Minibinder design against a bacterial thioesterase-like domain

The site on this bacterial fluoroacetyl-CoA-specific thioesterase-like domain-containing protein posed a mixed chemical problem. A binder had to cover nonpolar side chains and exposed strand backbone while accommodating the lysines, arginine and aspartate beside them. All structures here were predicted, and every effect on binding was judged from the modelled interface rather than measured.

Target sequence: METGLTYTSTVTVSEENIAATMGSGDLEVFATPAMVALMENAAMNAVVGELPEGATTVGAMMNTTHIKPSAMGDTVSATAVLKEVEGRKLTFEVHAKDSKGVIGEGMHVRYIVDREKFMSKLS

Starting 71-residue minibinder: SKELERIMADYLEALEAAEDEDEVEDALAKAYYRFEKELEKTGDQEAWNEYMAWLFKQYEEALERVEERNS

Structure prediction before any mutation:
Amino acid sequence: METGLTYTSTVTVSEENIAATMGSGDLEVFATPAMVALMENAAMNAVVGELPEGATTVGAMMNTTHIKPSAMGDTVSATAVLKEVEGRKLTFEVHAKDSKGVIGEGMHVRYIVDREKFMSKLS
Amino acid sequence: SKELERIMADYLEALEAAEDEDEVEDALAKAYYRFEKELEKTGDQEAWNEYMAWLFKQYEEALERVEERNS
Repeated sequence: METGLTYTSTVTVSEENIAATMGSGDLEVFATPAMVALMENAAMNAVVGELPEGATTVGAMMNTTHIKPSAMGDTVSATAVLKEVEGRKLTFEVHAKDSKGVIGEGMHVRYIVDREKFMSKLS
Repeated sequence: SKELERIMADYLEALEAAEDEDEVEDALAKAYYRFEKELEKTGDQEAWNEYMAWLFKQYEEALERVEERNS
């Protein structure tokens, strides 16, 4: 698996992903947890095609800013870039943008793990 | 919290008892979901990052132990 793998995930700000609905605030703006989920989705997809058979990745660290609100109806994108591979540990740079520019950026870590073991422990 | 301490102790016990990679992976998966569920209650990302770093450090060490045992 080589560094530089990248993916961009996109979502429209809507009633399902605003702070008021998700409970992270009382405003009708794109929720921080929704931005984080979008960043994680981008990182997961950046590497999914390069994983060994029977493997998946799970999140182990997220450290990002969320510096600007995004209005209902805006488009938000999150991009992840694989920067470091240390055995099973994958380190990504992540950033998110809306129509007005960067709204958050940071670092994310995922670990390659056994898919069946993780699915068998879901409660 | 008391629940987090219990999760840590159960995890370490399972890792110590693990005899192969399969059992290490099983212990990791169980502990990960227990930590995730408990830490979700607080929404504290920095705490999440710290507990997960510890969890995966123990995982890597346990994998090394079983690999040496079985080499």

Binder helix 2 lay mainly against the target helix carrying K117, F118 and K121, while binder helix 3 crossed the target strands around A60 and Y111. Both reached the target's loop residue R88. Each trial made replacements in the working design, the best binder up to that point.

Trial 1. E25V replaced a helix 2 glutamate that formed a salt bridge with target R88 and lay against D114. Predicted affinity slipped, and E25 was kept. Valine touched target K117 instead, so the missing charge pair was a likely cost.

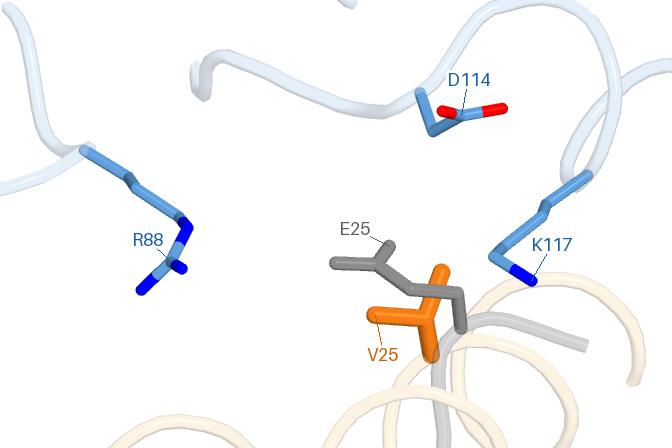
E25V beside target R88, D114 and K117, with the old side chain gray, the new one orange and target residues blue. Here and below, any dashes link polar atoms that lie close in one sampled model; the discussion ignores those that don't recur across predictions.

Trial 2. Y33I changed a helix 2 tyrosine that contacted target F118, K121 and L122 and hydrogen-bonded to the F118 backbone. Modelled binding surpassed that of the starting sequence, and Y33I entered the working design. Isoleucine kept the same neighbors without the hydrogen bond, suggesting that compact nonpolar packing mattered more on this patch.

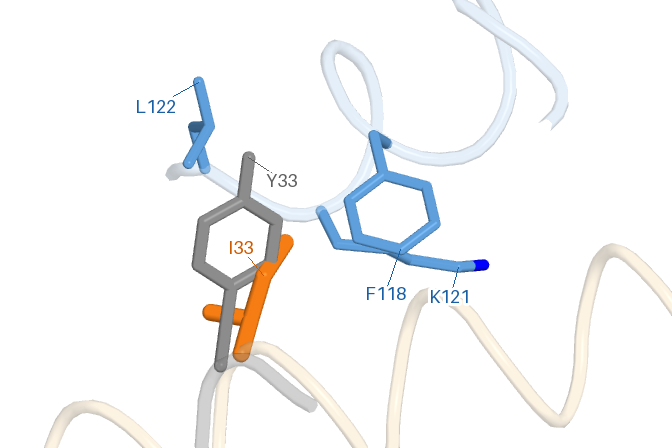
Y33I with target F118, K121 and L122.

Trial 3. L28E/Q45R/F56Y spanned both helices. L28 had rested on target V113 and F118, Q45 had grazed M62, and F56 had covered A60 and Y111. In silico, affinity declined sharply, and the variant was dropped. It could not be placed reliably on the target. Adding a charge or hydroxyl to nonpolar contacts may have been costly, but the replacements were not separated.

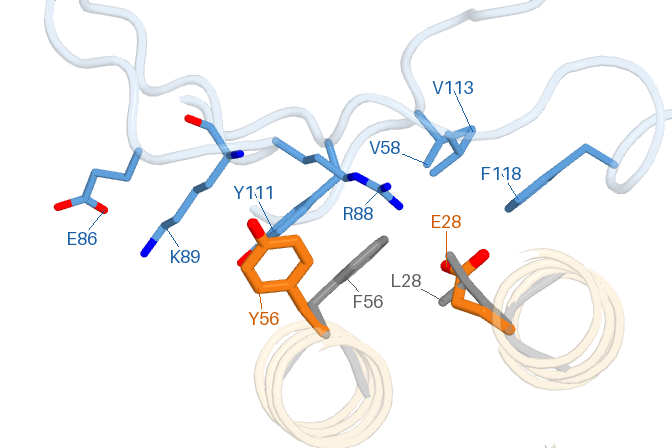
F56Y and L28E overlaid on the earlier pose, near target V58, Y111, V113 and F118.

Trial 4. M52I/E60W altered helix 3, where M52 met target A60 and E60 lay against target Y111 and hydrogen-bonded to it. Predicted affinity fell steeply, and neither replacement was kept. No dependable binding arrangement emerged. Either the branched isoleucine or the bulky indole could have fitted poorly against the strands.

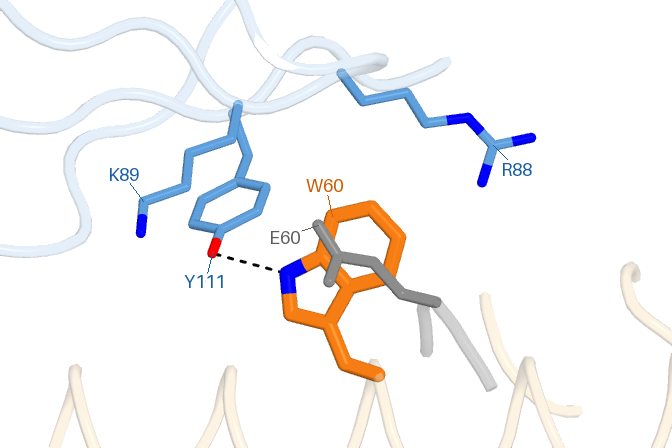
E60W with target R88, K89 and Y111.

Trial 5. F56A removed the helix 3 ring that covered target A60 and Y111. Computed binding trailed far behind that of the working design, so F56 stayed. The model found no convincing complex after this single change, suggesting that the ring supplied essential packing beyond a methyl group's reach.

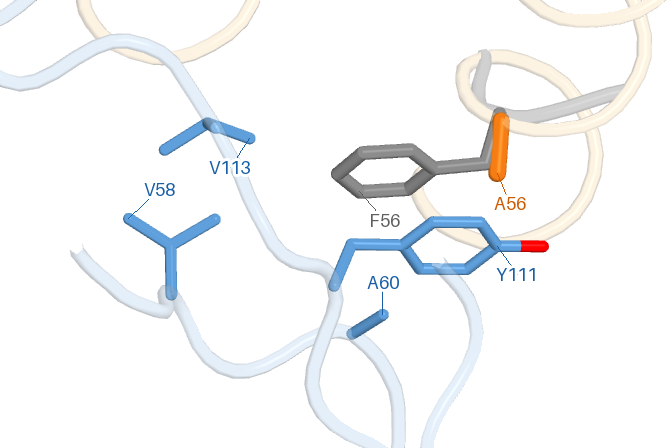
F56A overlaid on the earlier pose, near target V58, A60, Y111 and V113.

Trial 6. D22S/L28V/K30D changed helix 2, where D22 paired with target K117, L28 contacted V113 and F118, and K30 lay against K121. In silico, affinity improved, and all three replacements joined the working design. S22 hydrogen-bonded to target K117, V28 only brushed F118, and D30 stayed against K121. Binder Y59 gained contact with target V113 and a hydrogen bond to the I112 backbone. Removing a positive charge beside a target lysine may have helped, though no replacement was isolated.

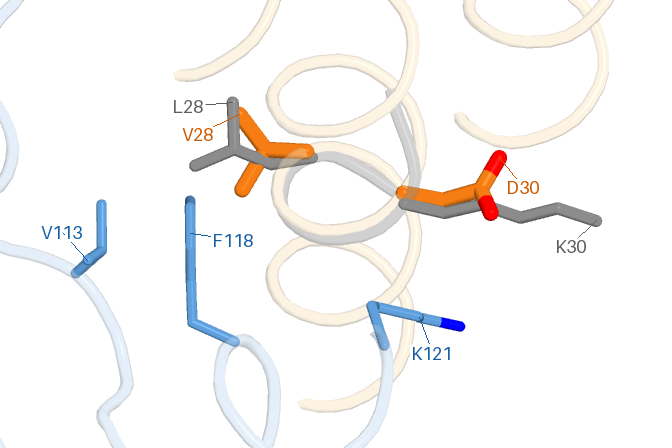
L28V and K30D with target V113, F118 and K121.

Trial 7. D30E/W48G/Y59W altered D30, next to target K121, and two helix 3 aromatics. W48 had skimmed target G59, A60 and M61, while Y59 had contacted target R88, Y111 and V113, hydrogen-bonding to R88 and the I112 backbone. Predicted affinity dropped sharply, and the variant was discarded. E30 and W59 kept their packing partners, but W59 lacked the hydrogen bonds and G48 made no lasting contact. Glycine may also have loosened the helix.

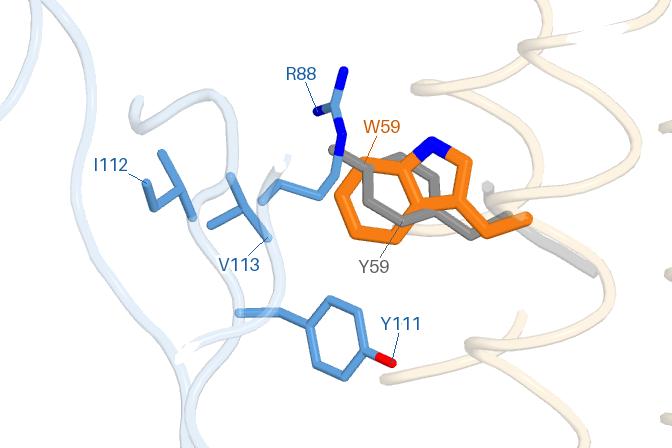
Y59W with target R88, Y111, I112 and V113.

Trial 8. T42I/Y59M replaced a helix 2 threonine with no stable target contact and the tyrosine spanning target R88 and Y111 through V113. Modelled binding resembled that of the working design, which was retained. I42 stayed off the interface, and M59 contacted only target Y111. The tyrosine's hydrogen bonds therefore appeared dispensable, making their loss an unlikely sole explanation for trial 7.

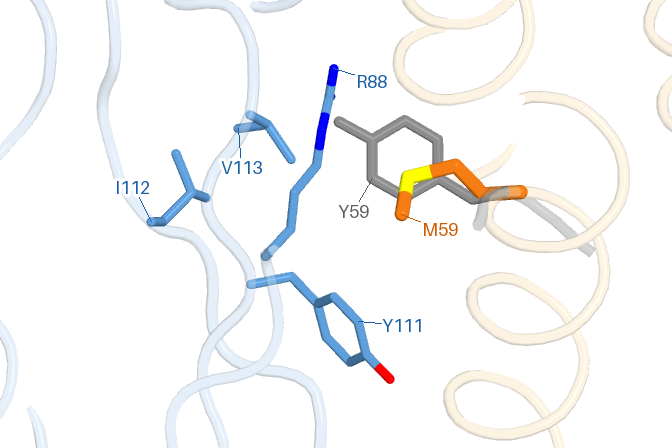
Y59M with target R88, Y111, I112 and V113.

Trial 9. A47L enlarged a helix 3 residue that had no persistent contact with the target. In silico, affinity was on par with the working design, and A47 remained. Leucine found no partner either, which probably explained the indifference.

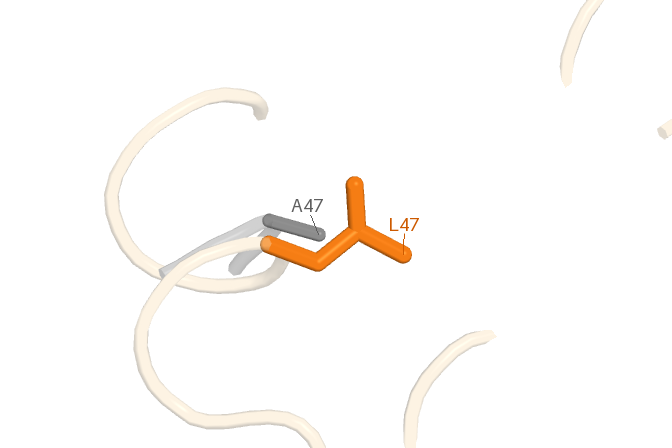
A47L, with no target residue close enough to draw.

Trial 10. F56P/L63E replaced the ring over target A60 and Y111 and a helix 3 leucine resting on target R88. Predicted affinity plunged, and both replacements were set aside. The complex had no well-defined geometry. Proline removes the ring and tends to break helices, which could have sufficed, so the effect of L63E remained unknown.

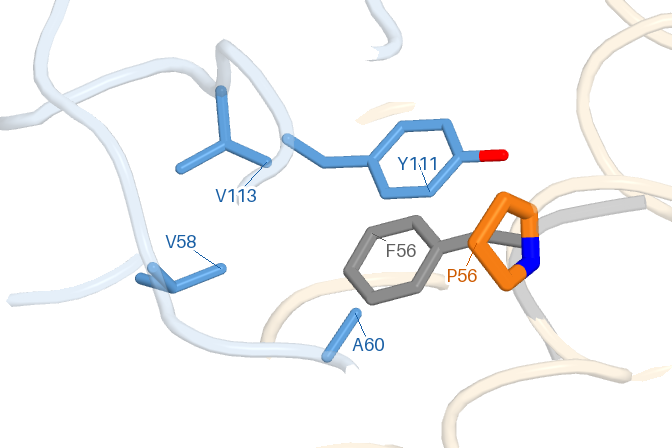
F56P overlaid on the earlier pose, near target V58, A60, Y111 and V113.

Trial 11. D26S/I33A trimmed two helix 2 residues. D26 had contacted target K117 and formed a salt bridge with K121, while I33 had met K121 and L122. Computed binding trailed that of the working design, which stood. Both new side chains only grazed the target. Binder D30 picked up a salt bridge to target K121, apparently too little to offset the lost contacts.

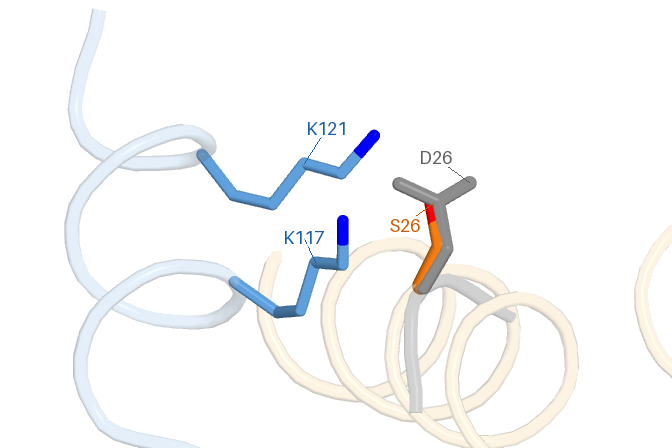
D26S with target K117 and K121.

Trial 12. F56Y/E60R changed two helix 3 residues that lay against target Y111, with F56 also covering target A60. In silico, affinity declined steeply, and the pair was rejected. No trustworthy placement was found. The added hydroxyl may have been hard to bury, or the new arginine may have been repelled by target R88.

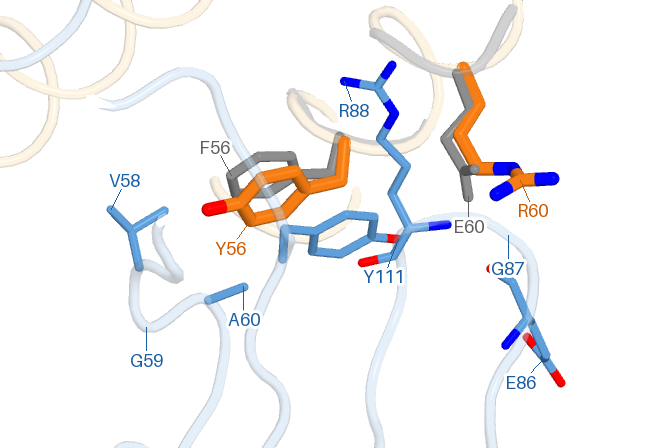
F56Y and E60R overlaid on the earlier pose, near target A60, R88 and Y111.

Trial 13. E25R reversed the charge of a residue that paired with target R88, contacted D114 and K117, and hydrogen-bonded to the D114 backbone. Predicted affinity fell sharply, so E25 stayed. R25 merely brushed target D114 and K117, while binder E21 lost its salt bridge to R88 and Y59 lost its hydrogen bonds. Repulsion from target R88 would explain why this cost more than the neutral valine had.

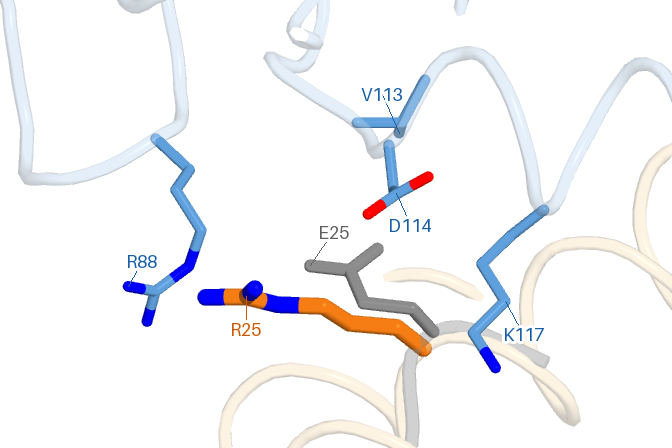
E25R with target R88, V113, D114 and K117.

Trial 14. D26E/F56W/Y59R altered the aspartate paired with target K121, the ring over target A60 and Y111, and the tyrosine bonded to target R88. Modelled binding lagged far behind the working design, and nothing was carried forward. The binder's position became uncertain. An oversized ring or an arginine facing another arginine could each have contributed.

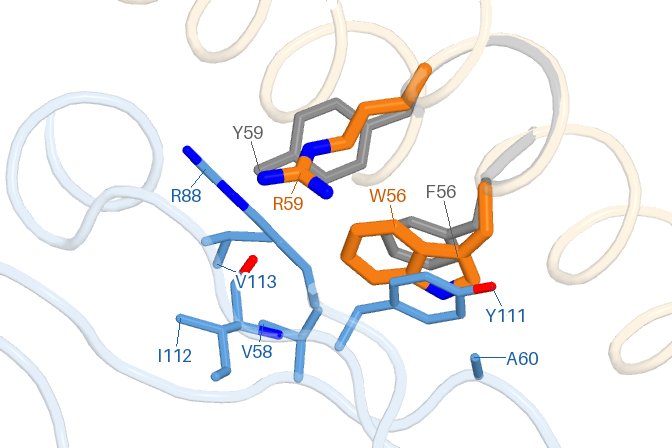
F56W and Y59R overlaid on the earlier pose, near target A60, R88, Y111 and V113.

Trial 15. W48F/Y59M replaced the tryptophan skimming target G59, A60 and M61 and the tyrosine spanning target R88 and Y111 through V113. In silico, affinity improved, and this became the working design. F48 settled against target G59 and A60, and M59 against target R88 and Y111. Y59M had brought no gain alongside T42I, hinting that the smaller ring sat better on those small strand residues, although W48F was not tested alone.

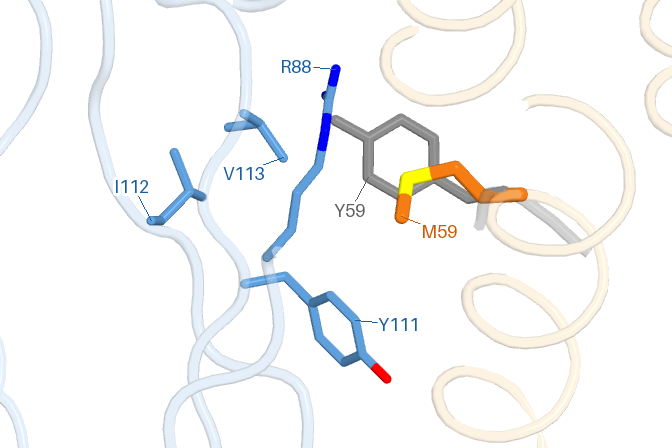
Y59M beside target R88, Y111, I112 and V113.

Trial 16. E25D/F35M/Q58H shortened the glutamate between target R88 and D114 and changed two residues outside the interface. Predicted affinity dropped steeply, and the working design was unchanged. D25 kept the salt bridge, and M35 and H58 stayed clear of the target, but binder Y32 and F48 lost their packing against target G59. These modest shifts did not readily explain so large a loss.

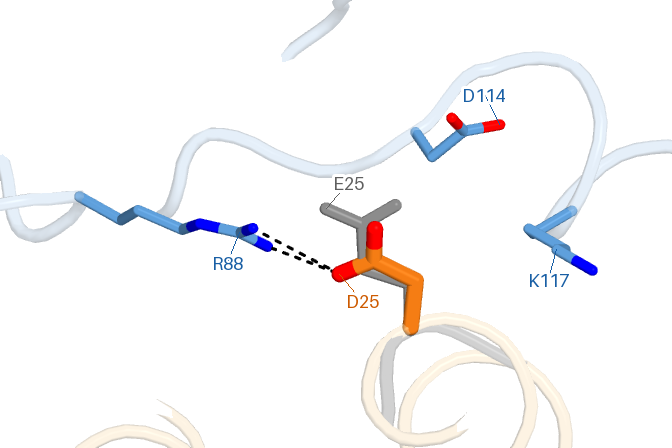
E25D with target R88, D114 and K117.

Trial 17. F56M exchanged the ring over target A60 and Y111 for a flexible nonpolar chain. Computed binding fell far short of the working design, and F56 was retained. As with alanine, no reliable complex emerged, suggesting that the flat, rigid shape of phenylalanine mattered beyond its hydrophobicity.

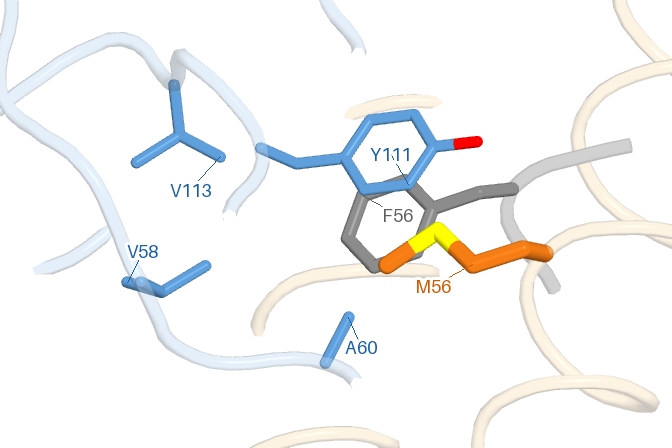
F56M with target V58, A60, Y111 and V113.

Trial 18. A29W/D30E/I33L changed helix 2, where A29 met target K117 and F118, D30 met K121, and I33 met F118, K121 and L122. In silico, affinity declined greatly, and the variant was dropped. Its contacts could not be assigned with confidence. Tryptophan in an alanine's space may have forced the helices apart, though the other replacements could have shared the cost.

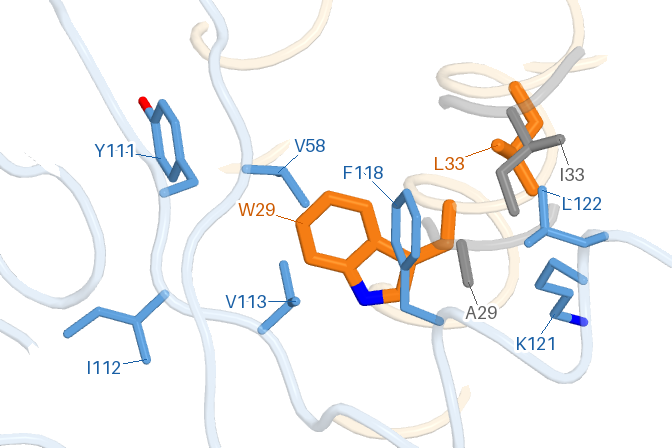
A29W and I33L with target V113, F118, K121 and L122.

Trial 19. A29M/I33V/E60D altered two residues against target F118 and the glutamate hydrogen-bonded to target Y111. Predicted affinity sank sharply, leaving the working design in place. The model gave no credible arrangement. Crowding at binder position 29 was again plausible, as was the shorter reach of V33 or D60.

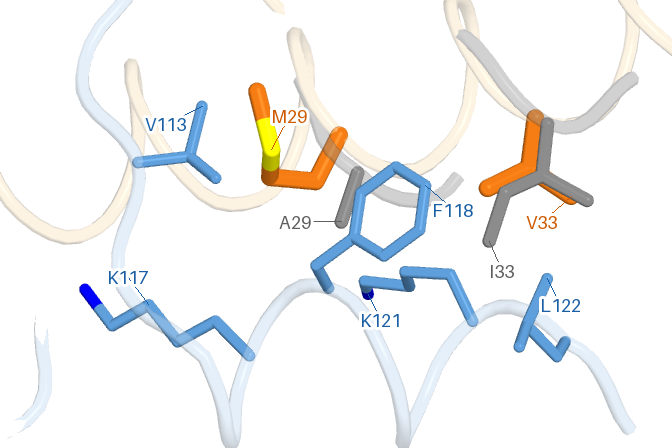
A29M and I33V with target K117, F118, K121 and L122.

The best design came from trial 15 and carried D22S/L28V/K30D/Y33I/W48F/Y59M. Its predicted binding was far better than that of the starting sequence, and its interface was modelled with confidence.

Final sequence: SKELERIMADYLEALEAAEDESEVEDAVADAYIRFEKELEKTGDQEAFNEYMAWLFKQMEEALERVEERNS

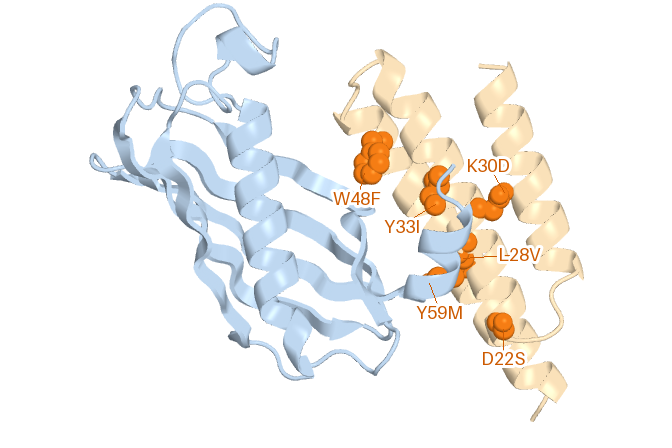
The final complex, with the target pale blue, the binder pale orange and side chains that differ from the start as orange spheres.

Overall, the predictions favored a closely fitted nonpolar center with acidic edges. On binder helix 3, they most clearly favored F56 over target A60 and Y111, since every variant that replaced it fared far worse. Nonpolar F48, M52, M59 and L63 extended that surface, and E60 hydrogen-bonded to target Y111. On helix 2, compact V28, A29 and I33 suited target F118. Binder Y32 and N49 hydrogen-bonded to the target's strand backbone but were never varied.

At the edges, the predictions favored glutamate at binder position 25, joining E21 against target R88, with polar S22 and acidic D26 and D30 facing target K117 and K121. They argued against replacing F56 or removing or reversing the charge of E25. Less directly, because the evidence came from combined replacements, they also disfavored bulk at binder position 29, charge at 28, glycine at 48, replacing E60, and trimming 26 and 33 together.